# Reading a Two-Helix Interface on L-Dopachrome Isomerase

The target is L-dopachrome isomerase from Marasmiineae; the sequence may be one domain of it. The binder is a minibinder of 69 residues.

Target sequence: MPIIELTTNVKAPDAKAFTTALSQKSAEILGMTKYVTVTYKYDESMIFGGTYDPAFTMNVLTVLGIPTEKNAGFSQGFFEFFEKELGVPNDRGYIVFNDPGADRLGYKGTTFNIILASMPSRD

Starting binder sequence: SETPAERRKREGNERIRATFREHEKRMRELMEKARRLGGAAGAKRTREKARQMTWEVYQELIEIWKDAN

Here is the predicted structure of the unmutated complex.
Amino acid sequence: MPIIELTTNVKAPDAKAFTTALSQKSAEILGMTKYVTVTYKYDESMIFGGTYDPAFTMNVLTVLGIPTEKNAGFSQGFFEFFEKELGVPNDRGYIVFNDPGADRLGYKGTTFNIILASMPSRD
Amino acid sequence: SETPAERRKREGNERIRATFREHEKRMRELMEKARRLGGAAGAKRTREKARQMTWEVYQELIEIWKDAN
Repeated sequence: MPIIELTTNVKAPDAKAFTTALSQKSAEILGMTKYVTVTYKYDESMIFGGTYDPAFTMNVLTVLGIPTEKNAGFSQGFFEFFEKELGVPNDRGYIVFNDPGADRLGYKGTTFNIILASMPSRD
Repeated sequence: SETPAERRKREGNERIRATFREHEKRMRELMEKARRLGGAAGAKRTREKARQMTWEVYQELIEIWKDAN
């Protein structure tokens, strides 16, 4: 269920092909069996470290305790992907690993804290 | 008789219960292995693995719930 929000000053030649690839790669990196929701935003005006050279920022949003000790490995996987696919050097981006809490993520007109409370108890 | 929606919810609830039971079994096996091996580095690795397994199971539970509801 993670959500990926990518912003970059690098224009993908085929945005849907790129988001398909990023969705699949994100699932591999994060260990998910389902596709990961991805948004890609091209912002030609993005400035990073005082220049307009290739750069990105990304949010990885999930709930219920992303394993923070794994974030370095997740970061390595994403930076390798963006260097290969977008040509962004590994020192020209930031990734935020964000857990807003289950009561702050809405789905089907409710929140995940309510959804989780509605699940059948374990025996 | 049971509607298709009622069937999806019942089957989804069965999958959720089974997923919780399997997770509990895997956690017990992990903790038992960790007790036998011991050591500070092994304990840290065990806690990290447990946290990752629990996060993954909750992602799976959410997907089962979405399919059933």

## The site

The structures and binding effects described here were all computed; none was measured, so they should be read as model predictions and not as experimental findings.

The binder met the target with two helices. Helix 1 ran past the target's C-terminal loop, where Asn13, Ile16 and Arg17 packed on Pro120 and Glu24 formed a salt bridge with Arg122. Helix 2 covered more ground. Its Trp55 sat against the target loop from Thr62 to Pro67, Arg51 paired with the target's Glu69, and Trp65 packed on Tyr107, Lys108, Ile115 and Met119.

Each round tested one or two substitutions on the reference, the best design so far. A variant became the new reference only if its prediction improved.

## The edges: Pro120 and Lys34

Round 1 tested R17Q. Arg17, on helix 1, packed on the target's Pro120. Predicted affinity was essentially unchanged, and the reference stayed. Gln17 still packed on Pro120 and also reached Ser121. The positive charge had no modelled partner here, which may be why losing it cost little.

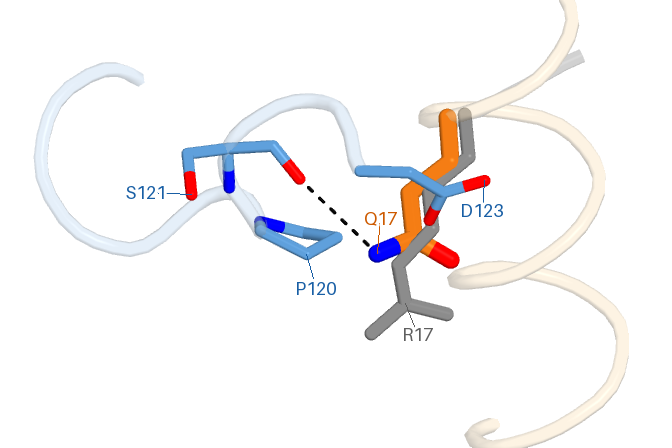
Close-up of R17Q with the target's Pro120, Ser121 and Asp123; the old side chain is gray, the new one orange and the target's residues blue. Throughout, dashed lines are the polar contacts of just the one model drawn; only those that persist from model to model count as bonds in the text.

Round 2 turned to helix 2 with E63Q. Glu63 packed on the target's Lys34, though no salt bridge was modelled between them. The substitution was predicted to leave binding about where it was, so the reference was kept. Gln63 held the same contact, while Trp55 lost its packing on Thr62 and its hydrogen bond to the backbone of Val63. Perhaps the charge of Glu63 contributed little in this pose.

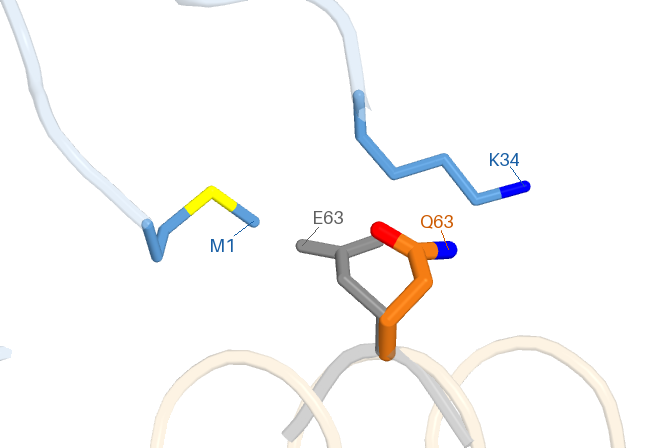
Close-up of E63Q with the target's Met1 and Lys34.

## The loop from Thr62 to Pro67

Round 3 paired two substitutions, N13M/W55N. Asn13 packed on Pro120. Trp55 packed on Pro2, Met32, Thr62, Gly65, Ile66 and Pro67, and it hydrogen-bonded to Thr62 and to the backbone of Val63. The pair was expected to reduce affinity severely, and the reference stood. The model no longer gave a placement reliable enough to read contacts from. Asn is much smaller than Trp and not aromatic, so the loss of that broad surface is a plausible cause, but the pairing leaves the share of N13M unknown.

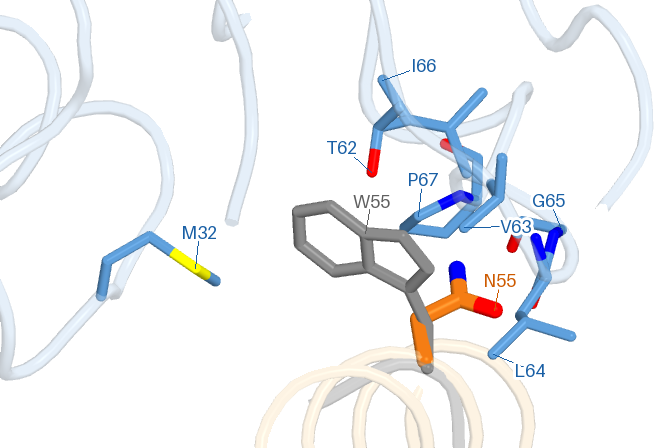
Close-up of W55N, laid onto the earlier design's pose, with the target's Met32 and the loop from Thr62 to Pro67.

In round 4 the reference received Q52F/K66V. Gln52 made only marginal contact with the target's Pro67 and Lys70, and Lys66 packed on Tyr107. Predicted affinity again hardly moved, and neither substitution was carried forward. Phe52 packed on Pro67 and Lys70, Val66 kept to Tyr107, and Glu63 gained a hydrogen bond to Thr33, while Trp55 lost Gly65. The added contacts did not translate into a predicted gain, and nothing in the modelled interface shows why.

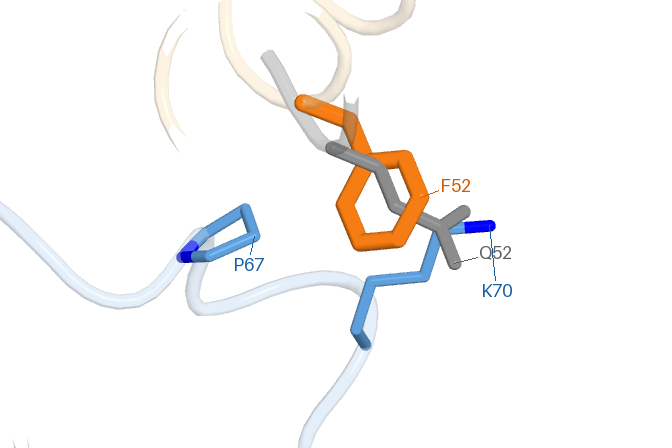
Close-up of Q52F with the target's Pro67 and Lys70.

Round 5 was another pair, N13V/Q59H. Asn13 packed on Pro120, as before; Gln59 packed on Met32 and hydrogen-bonded to the backbone of Val63. Together the substitutions were predicted to diminish binding, and the reference was unchanged. No dependable pose emerged, so the new contacts cannot be described. His59 may have been a poorer match for the polar contact Gln59 had made, but Val13 could equally have been responsible.

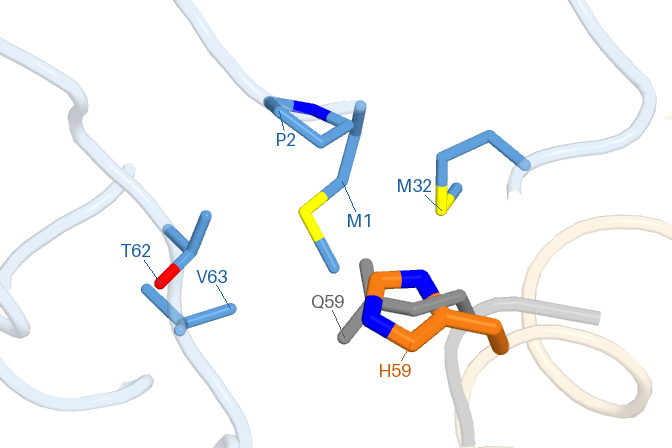
Close-up of Q59H with the target's Met1, Pro2, Met32, Thr62 and Val63.

## The Tyr107 patch

Round 6 tested E48R/W65H near the two ends of the helix 2 contact. Glu48 packed on the target's Glu69, and Trp65 on Tyr107, Lys108, Ile115 and Met119. Predicted affinity decreased sharply, leaving the reference in place. Here too the model lost confidence in how the binder sat. His offers less nonpolar surface than Trp, which may have weakened the predicted hold on this largely hydrophobic patch, though the effect of E48R was not separated.

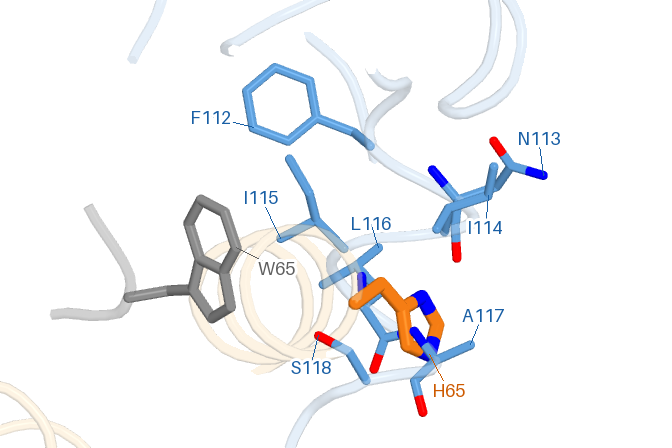
Close-up of W65H, laid onto the earlier design's pose, with target residues from Phe112 to Ser118.

In round 7, K66M was the only substitution. Lys66 packed on the target's Tyr107 alone. The change was predicted to boost binding, and K66M entered the reference. Met66 packed on Tyr35, Tyr107 and Phe112. Nearby, Glu63 packed on Tyr35 and hydrogen-bonded to Thr33, and the backbone of Asp67 hydrogen-bonded to Tyr35; Trp55 lost its contacts with Thr62 and the Val63 backbone. A long, uncharged side chain probably suits these aromatic neighbors better than Lys. The shorter Val66 had reached only Tyr107.

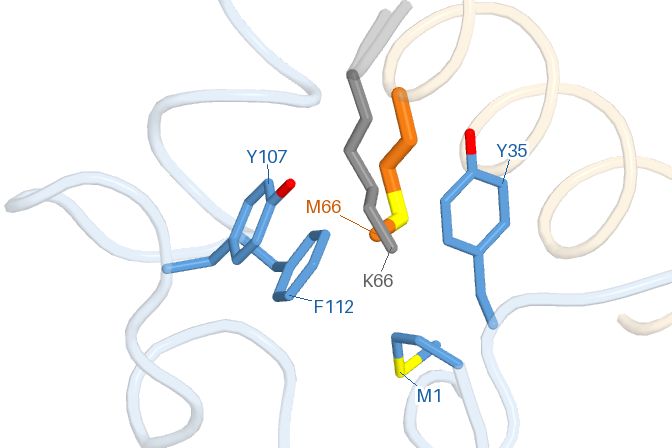
Close-up of K66M with the target's Met1, Tyr35, Tyr107 and Phe112.

## Arg122 on one side, Lys70 on the other

Round 8 returned to helix 1 with F20R. Phe20 packed on the target's Arg122. The prediction showed no clear change in affinity, so Phe20 remained in the reference. Arg20 hydrogen-bonded to the backbone of Pro120 and packed on Ser121 and Arg122, while Tyr58 lost its contact with Leu116. The new polar contact may have been offset by placing one positive charge beside another.

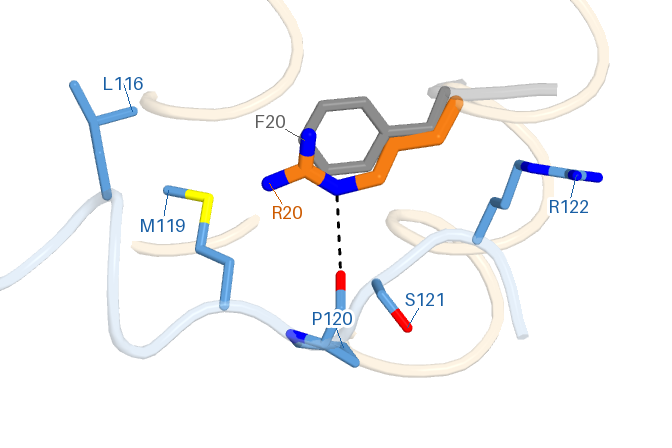
Close-up of F20R with the target's Leu116, Met119, Pro120, Ser121 and Arg122.

Round 9 made the substitution Q52G. In the current reference Gln52 packed on Pro67 and Lys70. Predicted binding came out level, and Gln52 was retained. Gly52, with no side chain to offer, left only slight contact there. Elsewhere Arg17 formed a salt bridge with Asp123 and Trp55 regained its hydrogen bond to the Val63 backbone, gains that may have balanced the loss.

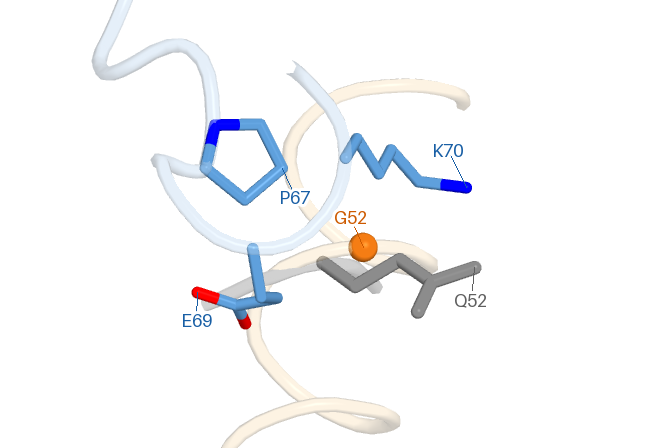
Close-up of Q52G with the target's Pro67, Glu69 and Lys70.

Round 10 came back to position 20 with F20K, again replacing the packing of Phe20 on Arg122. This substitution was expected to enhance affinity, and it joined K66M in the reference. Lys20 hydrogen-bonded to the backbone of Pro120 and still packed on Arg122. Arg17 also packed on Arg122, and Arg21 both packed on it and hydrogen-bonded to its backbone. Since Arg20 had made the same bond to Pro120 without a predicted gain, the contacts added by its neighbors may be what set Lys20 apart.

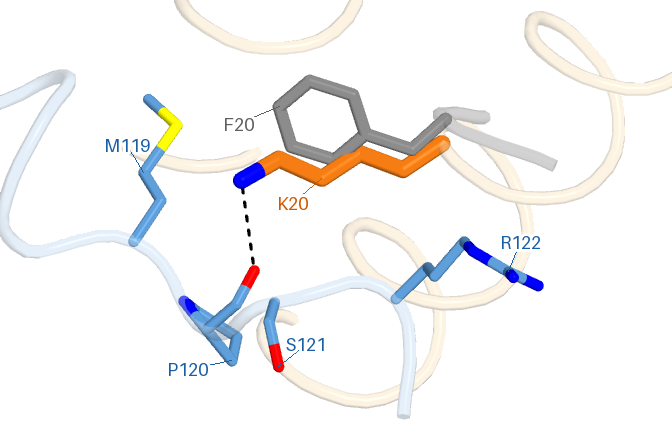
Close-up of F20K with the target's Met119, Pro120, Ser121 and Arg122.

Round 11 reversed a charge with E24R. Glu24 packed on Arg122 and formed a salt bridge with it. Predicted affinity fell by a large margin, and Glu24 was kept. The modelled pose was too uncertain to yield contacts. Putting Arg where Glu had been would replace an attraction with a repulsion, a likely source of the trouble.

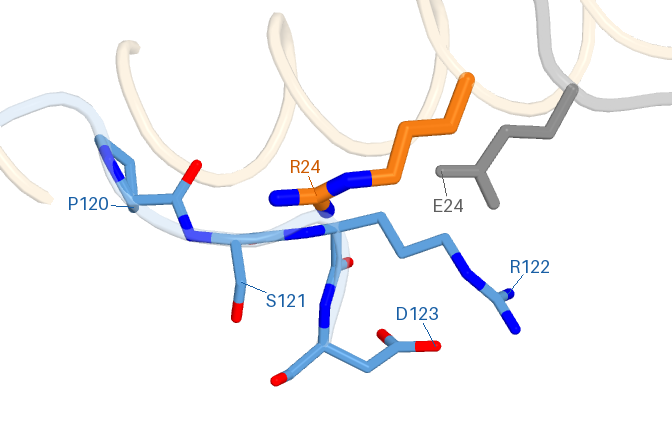
Close-up of E24R, laid onto the earlier design's pose, with the target's Pro120, Ser121, Arg122 and Asp123.

Round 12 combined R17Q/Y58K. Arg17 now packed on Pro120 and Arg122, whereas Tyr58 only grazed Leu64 and Leu116. The pair was predicted to improve binding, and both substitutions were carried forward. Gln17 kept its packing and added a hydrogen bond to the backbone of Ser121; Lys58 scarcely met Leu64. That new bond may have helped, but R17Q alone had been neutral on the starting design and Y58K was never tested alone, so the gain belongs to the pair.

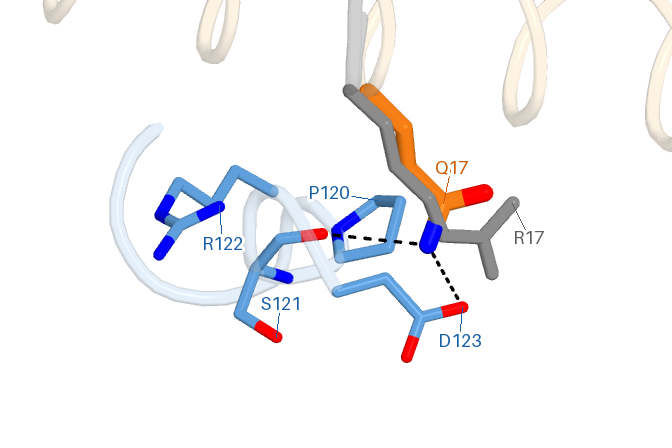
Close-up of R17Q with the target's Pro120, Ser121, Arg122 and Asp123.

Round 13 placed a charge at position 52 with Q52E. Gln52 packed on the target's Lys70. Predicted affinity increased, and Q52E became part of the reference. Glu52 kept the packing and formed a salt bridge with Lys70; Ile62 also packed on Leu64, and Glu63 on Met32. Opposite charges give a simple likely reason, one that neither Phe52 nor Gly52 could supply.

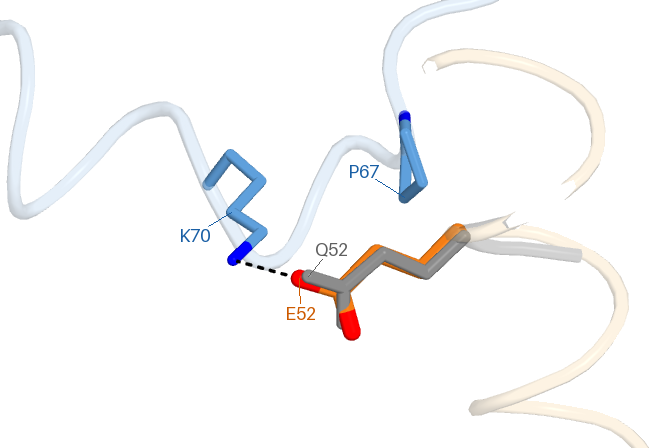
Close-up of Q52E with the target's Pro67 and Lys70.

## Away from the contacts, then back to Met119 and Arg122

Round 14 tested K33W on helix 1, at a position with no lasting contact to the target. The substitution was predicted to weaken binding, so Lys33 stayed. Trp33 found no steady contact either. Gln59 gained Leu64 while Ile62 lost it, a small exchange that does not explain the result.

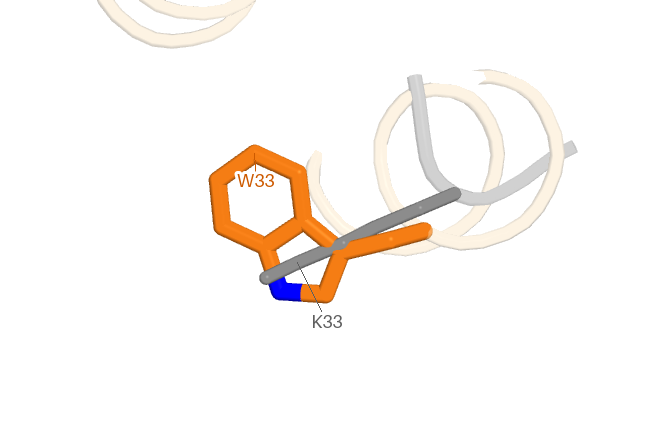
Close-up of K33W, where no target residue is close enough to be drawn.

Round 15 joined L61F/N69D. Leu61 packed on Met119, and the backbone of Asn69 hydrogen-bonded to Lys108. A large drop in affinity was predicted, and the reference did not change. Locally the contacts looked richer: Phe61 packed on Ile115, Leu116 and Met119, and Asp69 formed a salt bridge with Lys108. Yet the whole pose shifted. Met27, Met31 and Lys58 picked up contacts, while Asn13 and Ile16 lost theirs with Pro120, and Ile16 also lost Met119. The bulk of Phe61 may have forced the shift, but N69D was not tested separately.

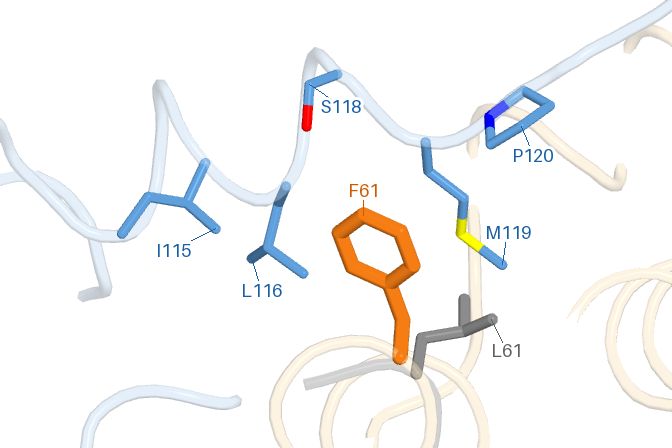
Close-up of L61F with the target's Ile115, Leu116, Ser118, Met119 and Pro120.

Round 16 took position 24 to the smallest residue, with E24G. Glu24 still packed on Arg122 and held its salt bridge. Predicted affinity stayed roughly level, and Glu24 remained. Gly24 hardly met Arg122, and the binder's Arg28 now lay near that like-charged residue. Set beside E24R, this suggests that losing the attraction was tolerable, whereas adding a positive charge at this position was not.

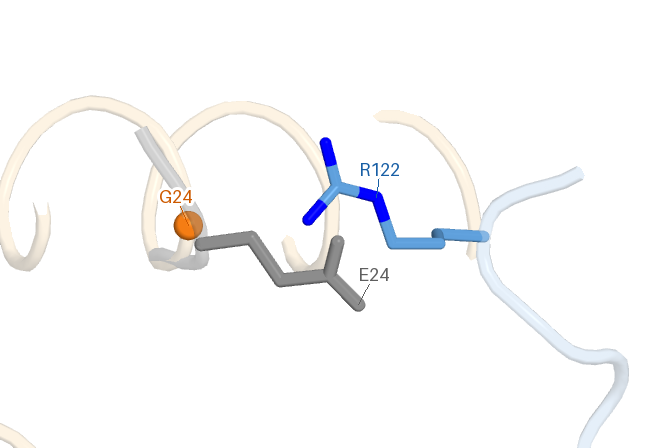
Close-up of E24G with the target's Arg122.

## The best design

The best design carried K66M, F20K, R17Q/Y58K and Q52E, and its predicted affinity was far higher than that of the start.

Final binder sequence: SETPAERRKREGNERIQATKREHEKRMRELMEKARRLGGAAGAKRTREKAREMTWEVKQELIEIWMDAN

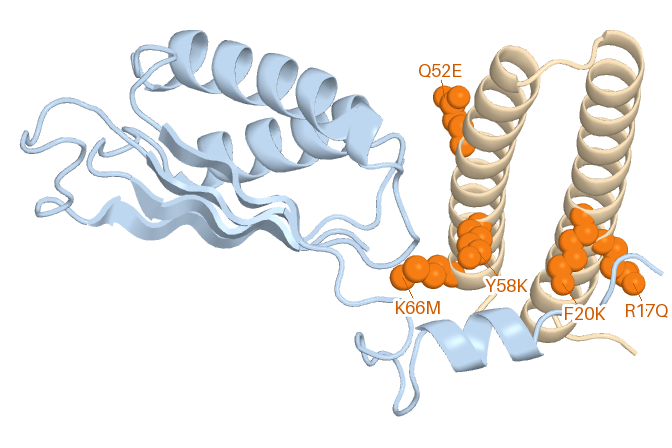
The whole final complex, with the target in pale blue, the binder in pale orange and the side chains that differ from the start as orange spheres.

## What this target wants from a binder

The predictions favor a helix 2 that supplies broad nonpolar surface. Trp55 covers the loop from Leu64 to Pro67, and Trp65 covers Tyr107, Ile115 and Met119. Both are best kept large and aromatic, although each was replaced only alongside another substitution. Position 66 favors a long, uncharged side chain such as Met, which reaches Tyr35, Tyr107 and Phe112. Leu61 fits Met119 as it is; a bulkier residue is a risk, with the doubt that N69D came with it.

Charge should be matched to the target. Position 52 favors Glu facing Lys70, while Arg51 pairs with Glu69. On helix 1, Lys20 is favored over Phe or Arg, and Gln17 can bond to the backbone of Ser121. Position 24 accepts Glu or Gly, but Arg there should be avoided.

Some cautions are weaker. Nonpolar residues at position 13 appeared only in pairs that were predicted to bind worse, as did His59, so their separate effects are unknown. Trp33 was predicted to do harm without touching the target, a reminder that a position outside the interface is not automatically free to change.